# Side chains at a nanobody interface with dTDP-4-dehydrorhamnose 3,5-epimerase

The target, dTDP-4-dehydrorhamnose 3,5-epimerase from Escherichia coli: MNVIRTEIEDVLILEPRVFGDDRGFFYESFNQSAFEHILGYPVSFVQDNHSRSSKNVLRGLHFQRGEYAQDKLVRCTHGAVFDVAVDIRPNSVSFGKWVGVLLSADNKQQLWIPKGFAHGFLVLSDIAEFQYKTTNYYHPESDCGICWNDERIAIDWPQTSGLILSPKDERLFTLDELIRLKLIA

The starting nanobody: EVQLVESGGGVVQPGGSLRLSCAASGFTFSSFAMSWVRQAPGKGPEWVSSIFADGSTTLYADSVKGRFTISRDNSKNTLYLQMNSLRPEDTALYYCAKEIILSSGGLYSSQGTLVTVSS

Folding the sequences together gives this model.
Amino acid sequence: MNVIRTEIEDVLILEPRVFGDDRGFFYESFNQSAFEHILGYPVSFVQDNHSRSSKNVLRGLHFQRGEYAQDKLVRCTHGAVFDVAVDIRPNSVSFGKWVGVLLSADNKQQLWIPKGFAHGFLVLSDIAEFQYKTTNYYHPESDCGICWNDERIAIDWPQTSGLILSPKDERLFTLDELIRLKLIA
Amino acid sequence: EVQLVESGGGVVQPGGSLRLSCAASGFTFSSFAMSWVRQAPGKGPEWVSSIFADGSTTLYADSVKGRFTISRDNSKNTLYLQMNSLRPEDTALYYCAKEIILSSGGLYSSQGTLVTVSS
């Protein structure tokens, strides 16, 4: 397992060791002991999620508030997505900063997104299948989001036209609105 | 150590063409997807195109689709970007990359190759 650091120290890219021959490939997509060794602290994943989405679908930016906050380990198992984590931890030196990573079935990279980050992705291929582990259960009352095109965060999405969002994601608040409502900090 | 060296940039008029190359060394090139990223003056980095390790899948930003073609020659450890129908908004410093990692703070330090589209 190779670890690639991002500009936001706690956001990590994990690259599994892949074994292949003429029949295909094998890798450990998750190994609890190896993962905790990389992090330096214990992690308990409680839920796995799987989605399939078409090109230009954008999902996010999502997080859960308070005691229901989630860490996420995310990967793309078919196609490719541009995956984004936004730091919304109170008092973080990187508050409002983001990291975007291309995740694909080809590169098999995974992104570790700690609690206190908002998460979203944009589908770049015709079809993408996206899978992730979370450290806490879905909790509707804690579910929150930041609009994808927030001007303060200013994510450099690879495509900004022809996007397909859910009605909920189209109506998410800006970062400044969330701060005023005391839903962040 | 991974080394990526871009070339083929220059000055061209609108509607013109350029072909960029990226020579790769220090890793098993044929095992990795490769990408082109560009950065225009005063703007953040922008993903342009990606190609899977075996060349089977190519991906393009909407801004370049139909005009740019990414390709690779795994026997020469070389990545290419054929740019046709160039526009002034394509003016940027172009980089090849083994991984796409973008952020608020800017790009890795590398040379890149400059493309200027102007009359």
């Amino acid at each position: 397992m190779n670890v690639i650091r991002t500009e936001i120290e706690d956001v990590l890219i994990l690259e599994p060791r892949v074994f292949g021959d003429d029949r295909g490939f094998f890798y450990e997509s998750f190994n609890q002991s190896a993962f905790e060794h990389i992090l330096g602290y214990p992690v308990s994943f409680v839920q796995d999620n799987h989605s399939r989405s078409s090109k230009n679908v954008l999902r996010g930016l999502h997080f859960q508030r308070g005691e229901y906050a989630q860490d996420k380990l995310v990967r793309c198992t078919h196609g490719a997505v541009f995956d984004v984590a936004v730091d919304i931890r109170p008092n973080s030196v990187s508050f409002g900063k983001w990291v975007g990573v291309l995740l694909s079935a080809d590169n098999k990279q995974q992104l570790w997104i700690p609690k206190g980050f908002a998460h979203g992705f944009l589908v770049l291929s015709d079809i993408a299948e996206f899978q992730y582990k979370t450290t806490n259960y879905y909790h509707p009352e804690s579910d929150c989001g930041i609009c994808w095109n927030d001007e303060r965060i200013a994510i450099d999405w690879p495509q900004t036209s022809g996007l397909i969002l859910s009605p909920k994601d189209e109506r998410l608040f800006t970062l400044d609105e969330l701060i005023r409502l005391k839903l962040i900090a | 150590e991974v080394q990526l060296v871009e070339s083929g940039g220059g000055v061209v008029q609108p509607g013109g063409s350029l072909r960029l190359s990226c020579a790769a060394s220090g890793f098993t090139f044929s095992s990795f997807a490769m990408s082109w990223v560009r950065q225009a003056p005063g703007k953040g980095p922008e993903w342009v195109s990606s190609i899977f390790a075996d060349g089977s899948t190519t991906l393009y930003a909407d801004s370049v689709k139909g005009r740019f073609t990414i390709s690779r020659d795994n026997s020469k450890n070389t990545l290419y970007l054929q740019m046709n129908s160039l526009r002034p908004e394509d003016t940027a410093l172009y980089y090849c990359a083994k991984e796409i990692i973008l952020s608020s703070g800017g790009l890795y330090s590398s040379q890149g190759t400059l493309v200027t589209v102007s009359s």

The site spans several target strands and neighbouring loops. The binder's CDR3 loop forms backbone hydrogen bonds with target W98, G100 and L102, its CDR2 meets target D106, and its framework W47 rests on target L124 and P158. Numbering is sequential along each chain and follows no antibody scheme. All structures and outcomes here are computed, and none is measured.

## Round 1: I100F and L107P

What do I100F and L107P do to CDR3? Predicted binding is about the same, so neither is kept. Like isoleucine, binder F100 lies against target F82 and L102 and keeps the backbone bond to the latter. Binder position 107 has no lasting contact either way.

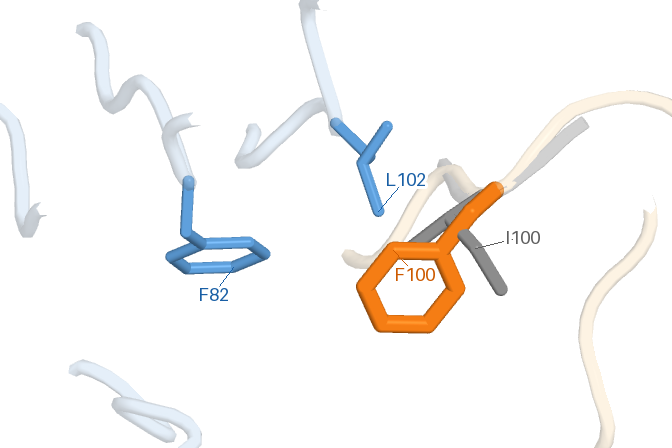
I100F beside target F82 and L102, with the old side chain gray, the new one orange and target residues blue. Each close-up shows one of several predicted models, with close polar atoms joined by dashes; the text follows the consensus of the predictions, so the two can differ.

## Round 2: F52Y and S104P

What if F52Y adds a hydroxyl in CDR2 while S104P stiffens CDR3? The pair is predicted to weaken binding greatly and is dropped. Binder Y52 touches target D106 but loses target S104. Proline, lacking a backbone NH and a hydroxyl, rests on target W98 without serine's hydrogen bonds. The backbone bond from binder I100 to target L102 also disappears.

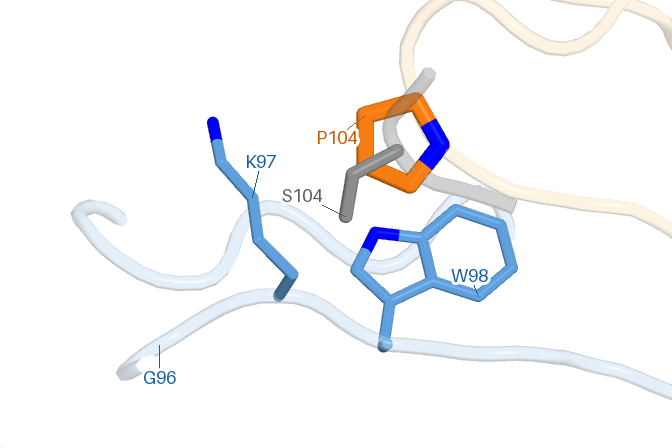
S104P beside target G96, K97 and W98.

## Round 3: F32R and S104P

How does S104P fare alongside F32R in CDR1? Binding is predicted to strengthen slightly, and both substitutions carry forward. Binder F32 only grazes target E15, whereas R32 forms a salt bridge with it. Proline again gives up the bonds to target W98, so the new charge pair may be offsetting a cost.

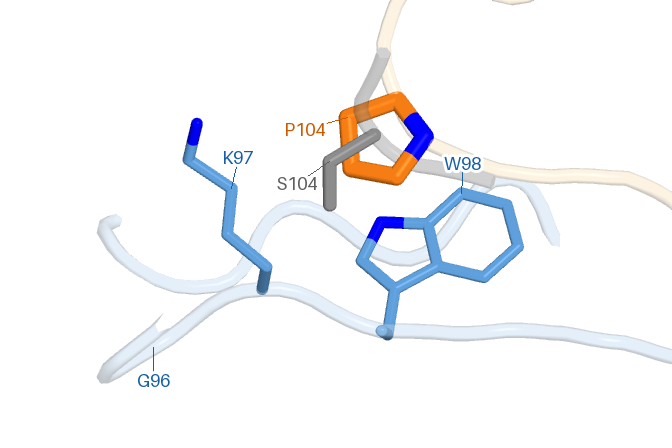
S104P near target G96, K97 and W98.

## Round 4: R32H, A33L, A53S and P104S

What follows from changing all three CDRs with R32H, A33L, A53S and P104S? The set is predicted to strengthen binding and becomes the best design so far. Binder H32 loses the salt bridge, but the larger L33 adds packing against target L102 and D106. Binder S53 adds a hydrogen bond to that aspartate, and the restored serine regains its bonds to target W98. No single substitution can take the credit.

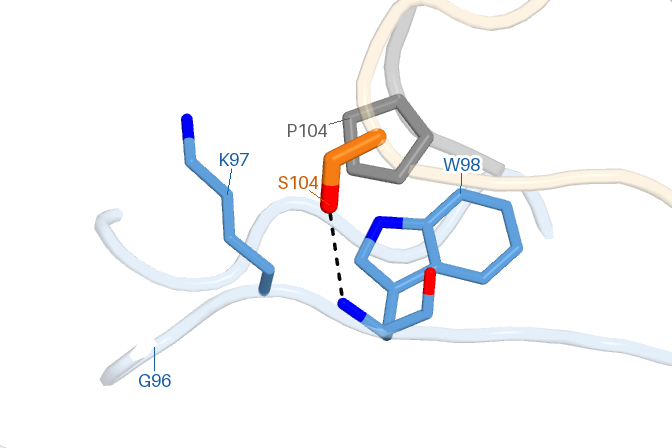
P104S beside target G96, K97 and W98.

## Round 5: S50V and L102T

Where do S50V, at the edge of CDR2, and L102T, in CDR3, lead? Predicted binding weakens, and both are discarded. Binder position 50 hardly reaches target L102 with either residue. Binder T102 keeps the backbone bond to target G100 but loses leucine's contact with target F82, suggesting that a short, polar side chain covers this aromatic patch less well.

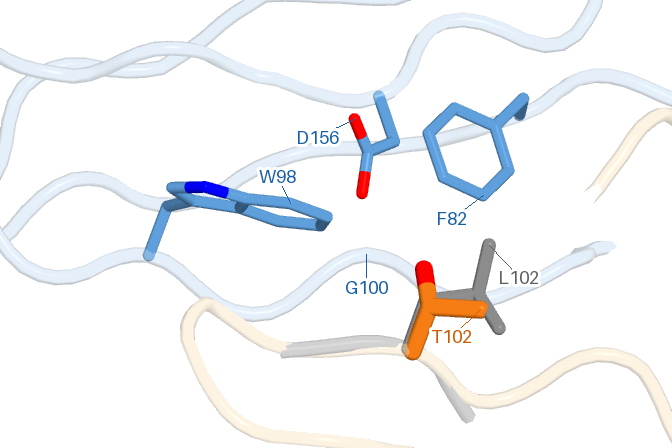
L102T among target F82, W98, G100 and D156.

## Round 6: F52K and I100Y

What happens with F52K in CDR2 and I100Y in CDR3? A large weakening of binding is predicted, so neither stays. Beforehand, binder F52 lies against target S104 and D106, and binder I100 against target L102. The variant cannot be placed reliably, so its contacts offer no explanation.

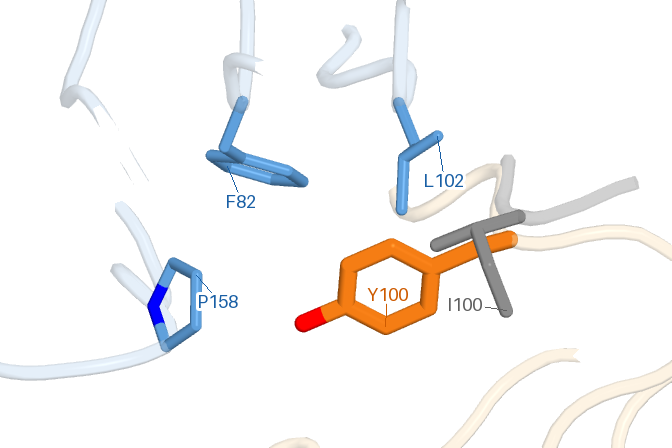
I100Y with target F82, L102 and P158.

## Round 7: L33A and S53A

Does trimming CDR1 and CDR2 with L33A and S53A matter? It is predicted to weaken binding, and the best design so far stands. Binder A33 loses leucine's packing on target L102 and D106, while binder A53 retains only its backbone bond to the aspartate. Some CDR3 hydrogen bonds also go, so the cost may extend beyond the trimmed residues.

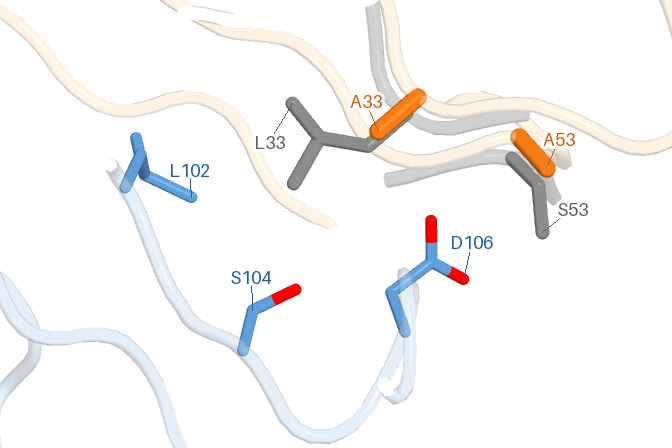
L33A and S53A beside target L102, S104 and D106.

## Round 8: F52N, E99Y, I100K and S103I

How does the binder respond to F52N plus E99Y, I100K and S103I in CDR3? Predicted binding weakens sharply, and the set is dropped. Removing binder E99 might relieve repulsion from target E15, while I100K puts a charge where isoleucine meets the nonpolar target L102. Without a dependable pose, neither idea can be checked.

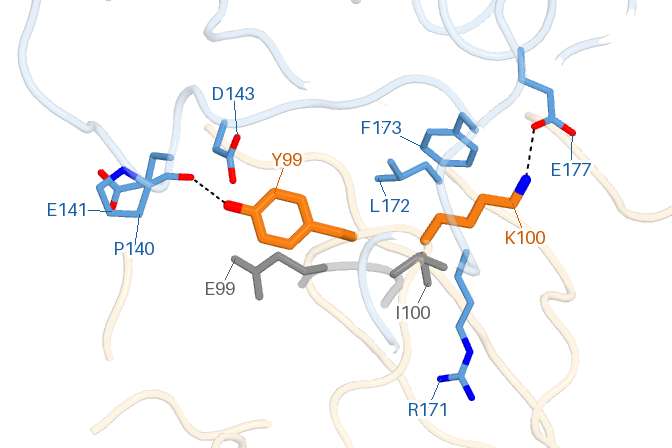
I100K and E99Y, with the old binder laid onto the new pose, near target P140, E141, D143, R171 and F173.

## Round 9: S50V, L59H, I100L and S103M

What about S50V and L59H, flanking CDR2, together with I100L and S103M? The combination is predicted to weaken binding and is not kept. Each new side chain gains contacts: V50 with target L102, H59 with target L124, L100 with target F82, and M103 with target T6 and V99. However, binder L33 loses its packing, and binder S104 loses a hydrogen bond to target W98. These losses may outweigh the gains.

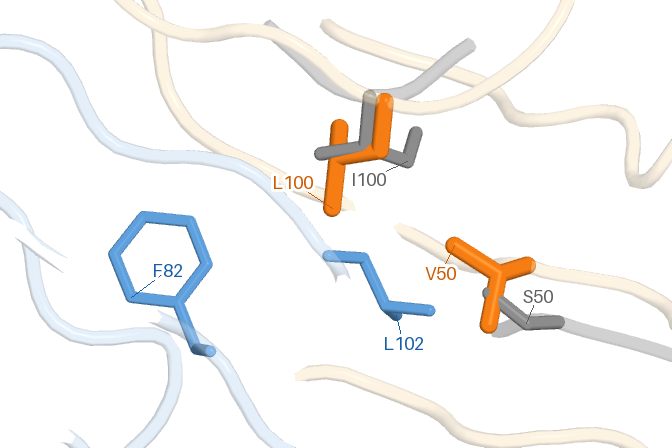
I100L and S50V beside target F82 and L102.

## Round 10: S103F

What does S103F do alone in CDR3? It is predicted to strengthen binding and joins the best design so far. Serine touches target E7, and phenylalanine keeps that contact while reaching target V99. The ring probably helps by covering nonpolar surface that serine is too small to reach.

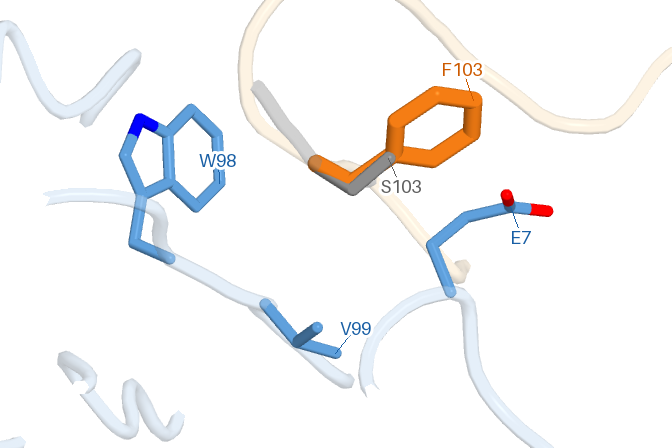
S103F beside target E7, W98 and V99.

## Round 11: I101Q and F103T

What if I101Q and F103T make CDR3 more polar? Binding is predicted to weaken greatly, so both are rejected. Binder Q101 meets target T6 in place of I13. Binder T103 gains a hydrogen bond to target E7 but loses target V99. The new bond apparently cannot repay the lost hydrophobic packing.

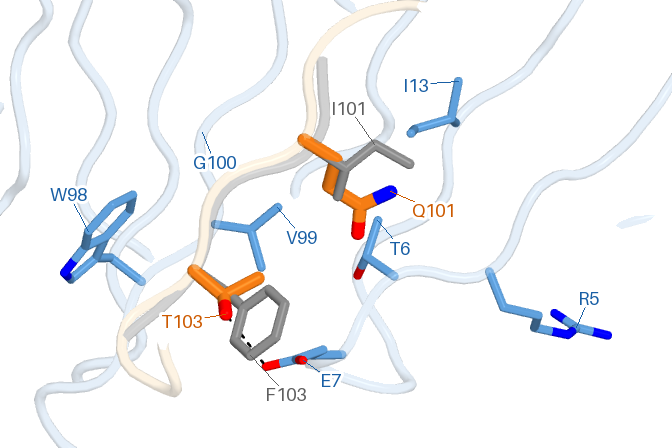
I101Q and F103T near target T6, E7, I13 and V99.

## Round 12: S53R

How does a positive charge in CDR2, from S53R, fare? Predicted binding weakens, and serine stays. Arginine replaces serine's side-chain hydrogen bond to target D106 with a salt bridge, packing and a bond to its backbone. Binder L33 meanwhile loses its packing on that aspartate. Crowding is possible, but the contacts do not clearly explain the result.

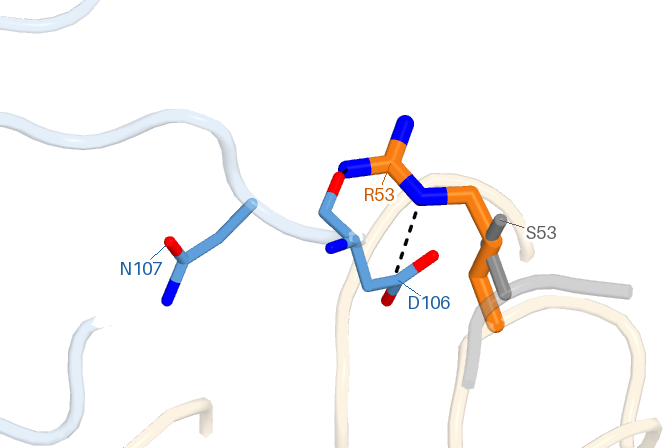
S53R beside target D106 and N107.

## Round 13: I100L and L107K

What comes of I100L and L107K in CDR3? They are predicted to strengthen binding slightly, and both carry forward. Binder L100 keeps isoleucine's packing and backbone bond with target L102, while binder K107, like the leucine it replaces, has no stable partner. The contacts leave this small gain unexplained.

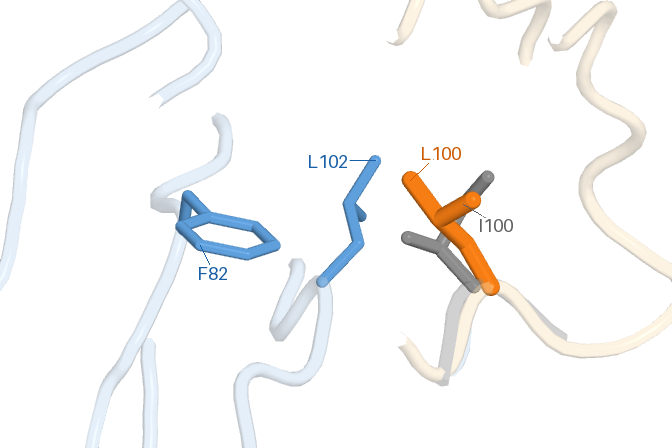
I100L beside target F82 and L102.

## Round 14: L33V, S53K, L59A and S104I

What results from spreading L33V, S53K, L59A and S104I across the interface? Predicted binding is far weaker, and none is retained. The set shortens binder leucines that touch target L102, L124 and S125, and removes hydroxyls that bond to target D106 and W98. Any of these could matter, but the new pose is too uncertain to tell.

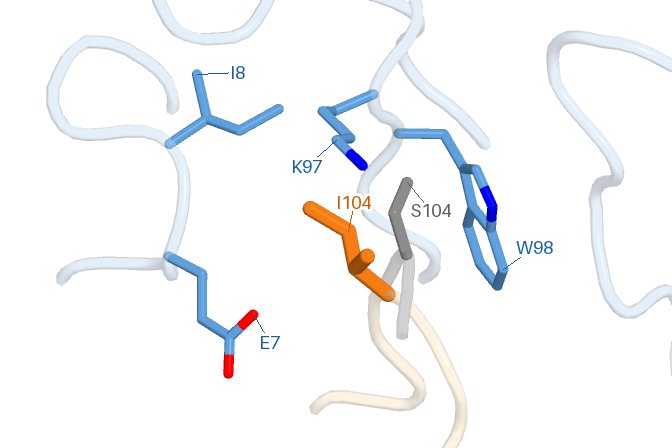
S104I with target E7, I8, K97 and W98.

## Round 15: L100I and F103H

Do L100I and F103H in CDR3 shift the balance? Predicted binding is essentially unchanged, so the best design so far remains. Binder I100 holds the same contacts with target L102, and binder H103 still spans target E7 and V99. A more polar ring seems acceptable here.

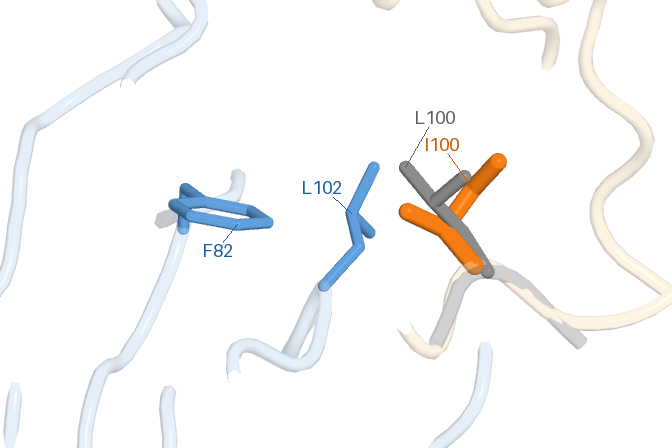
L100I beside target F82 and L102.

## Round 16: F52S and F103Y

What if F52S removes a CDR2 ring while F103Y enlarges one in CDR3? Predicted binding holds about level, and neither is adopted. Binder S52 keeps target D106 but loses target G79 and S104, while binder Y103 adds target T6. The effects may cancel, or both may be small.

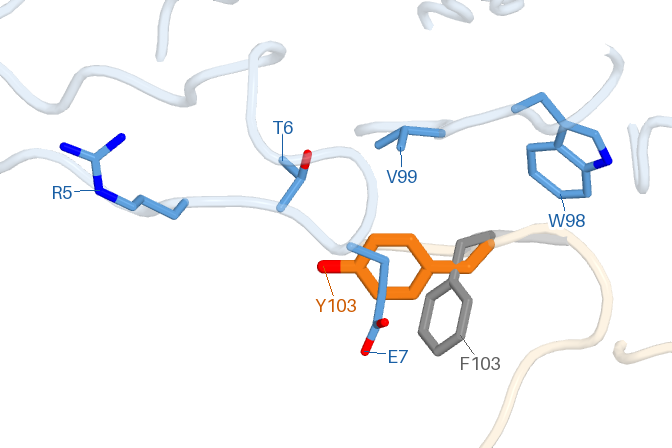
F103Y near target T6, E7 and V99.

## Round 17: S53A and L102I

How do S53A in CDR2 and L102I in CDR3 combine? They make little difference to predicted binding and are left out. Binder I102 preserves leucine's contacts with target F82, W98 and G100. Binder A53 loses the side-chain bond to target D106, hinting that L33A may be the costlier substitution in round 7.

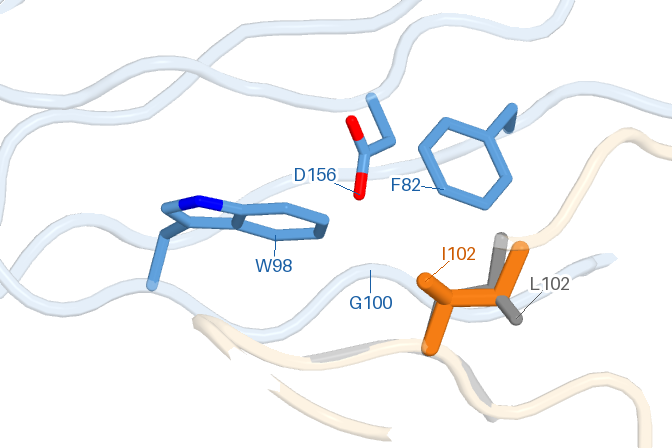
L102I among target F82, W98, G100 and D156.

## The overall best design

The best design comes from round 13: EVQLVESGGGVVQPGGSLRLSCAASGFTFSSHLMSWVRQAPGKGPEWVSSIFSDGSTTLYADSVKGRFTISRDNSKNTLYLQMNSLRPEDTALYYCAKELILFSGGKYSSQGTLVTVSS

It differs from the start by F32H, A33L, A53S, I100L, S103F and L107K, which together are predicted to strengthen binding greatly. Its interface is modelled with confidence.

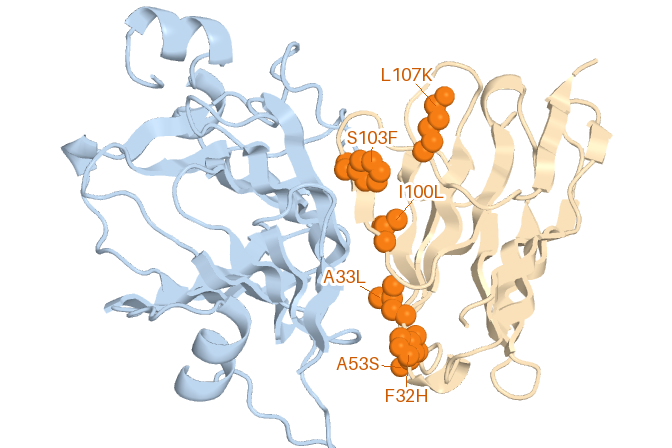
The whole final complex, with the target pale blue, the binder pale orange and side chains that differ from the start as orange spheres.

## What this target wants from a binder

The predictions favor a CDR3 whose positions 100, 102 and 104 pair through the backbone with target L102, G100 and W98, respectively. On the binder, they favor a hydrophobic residue at 100, isoleucine at 101, leucine or isoleucine at 102, and serine at 104, though proline is tolerated there in one combination. The clearest single gain is a ring at binder 103 that reaches target V99.

Outside CDR3, the favored binder has L33 against target L102 and a small residue at 53 beside target D106. Binder W47, L59 and D62 extend the interface onto the target's loops. Binder F52 is retained, although serine serves alongside Y103.

The predictions argue against arginine at binder 53, and against combinations that shrink binder L33 or trade CDR3's hydrophobic packing for polar side chains such as threonine and glutamine. An added contact or salt bridge does not by itself mean stronger predicted binding.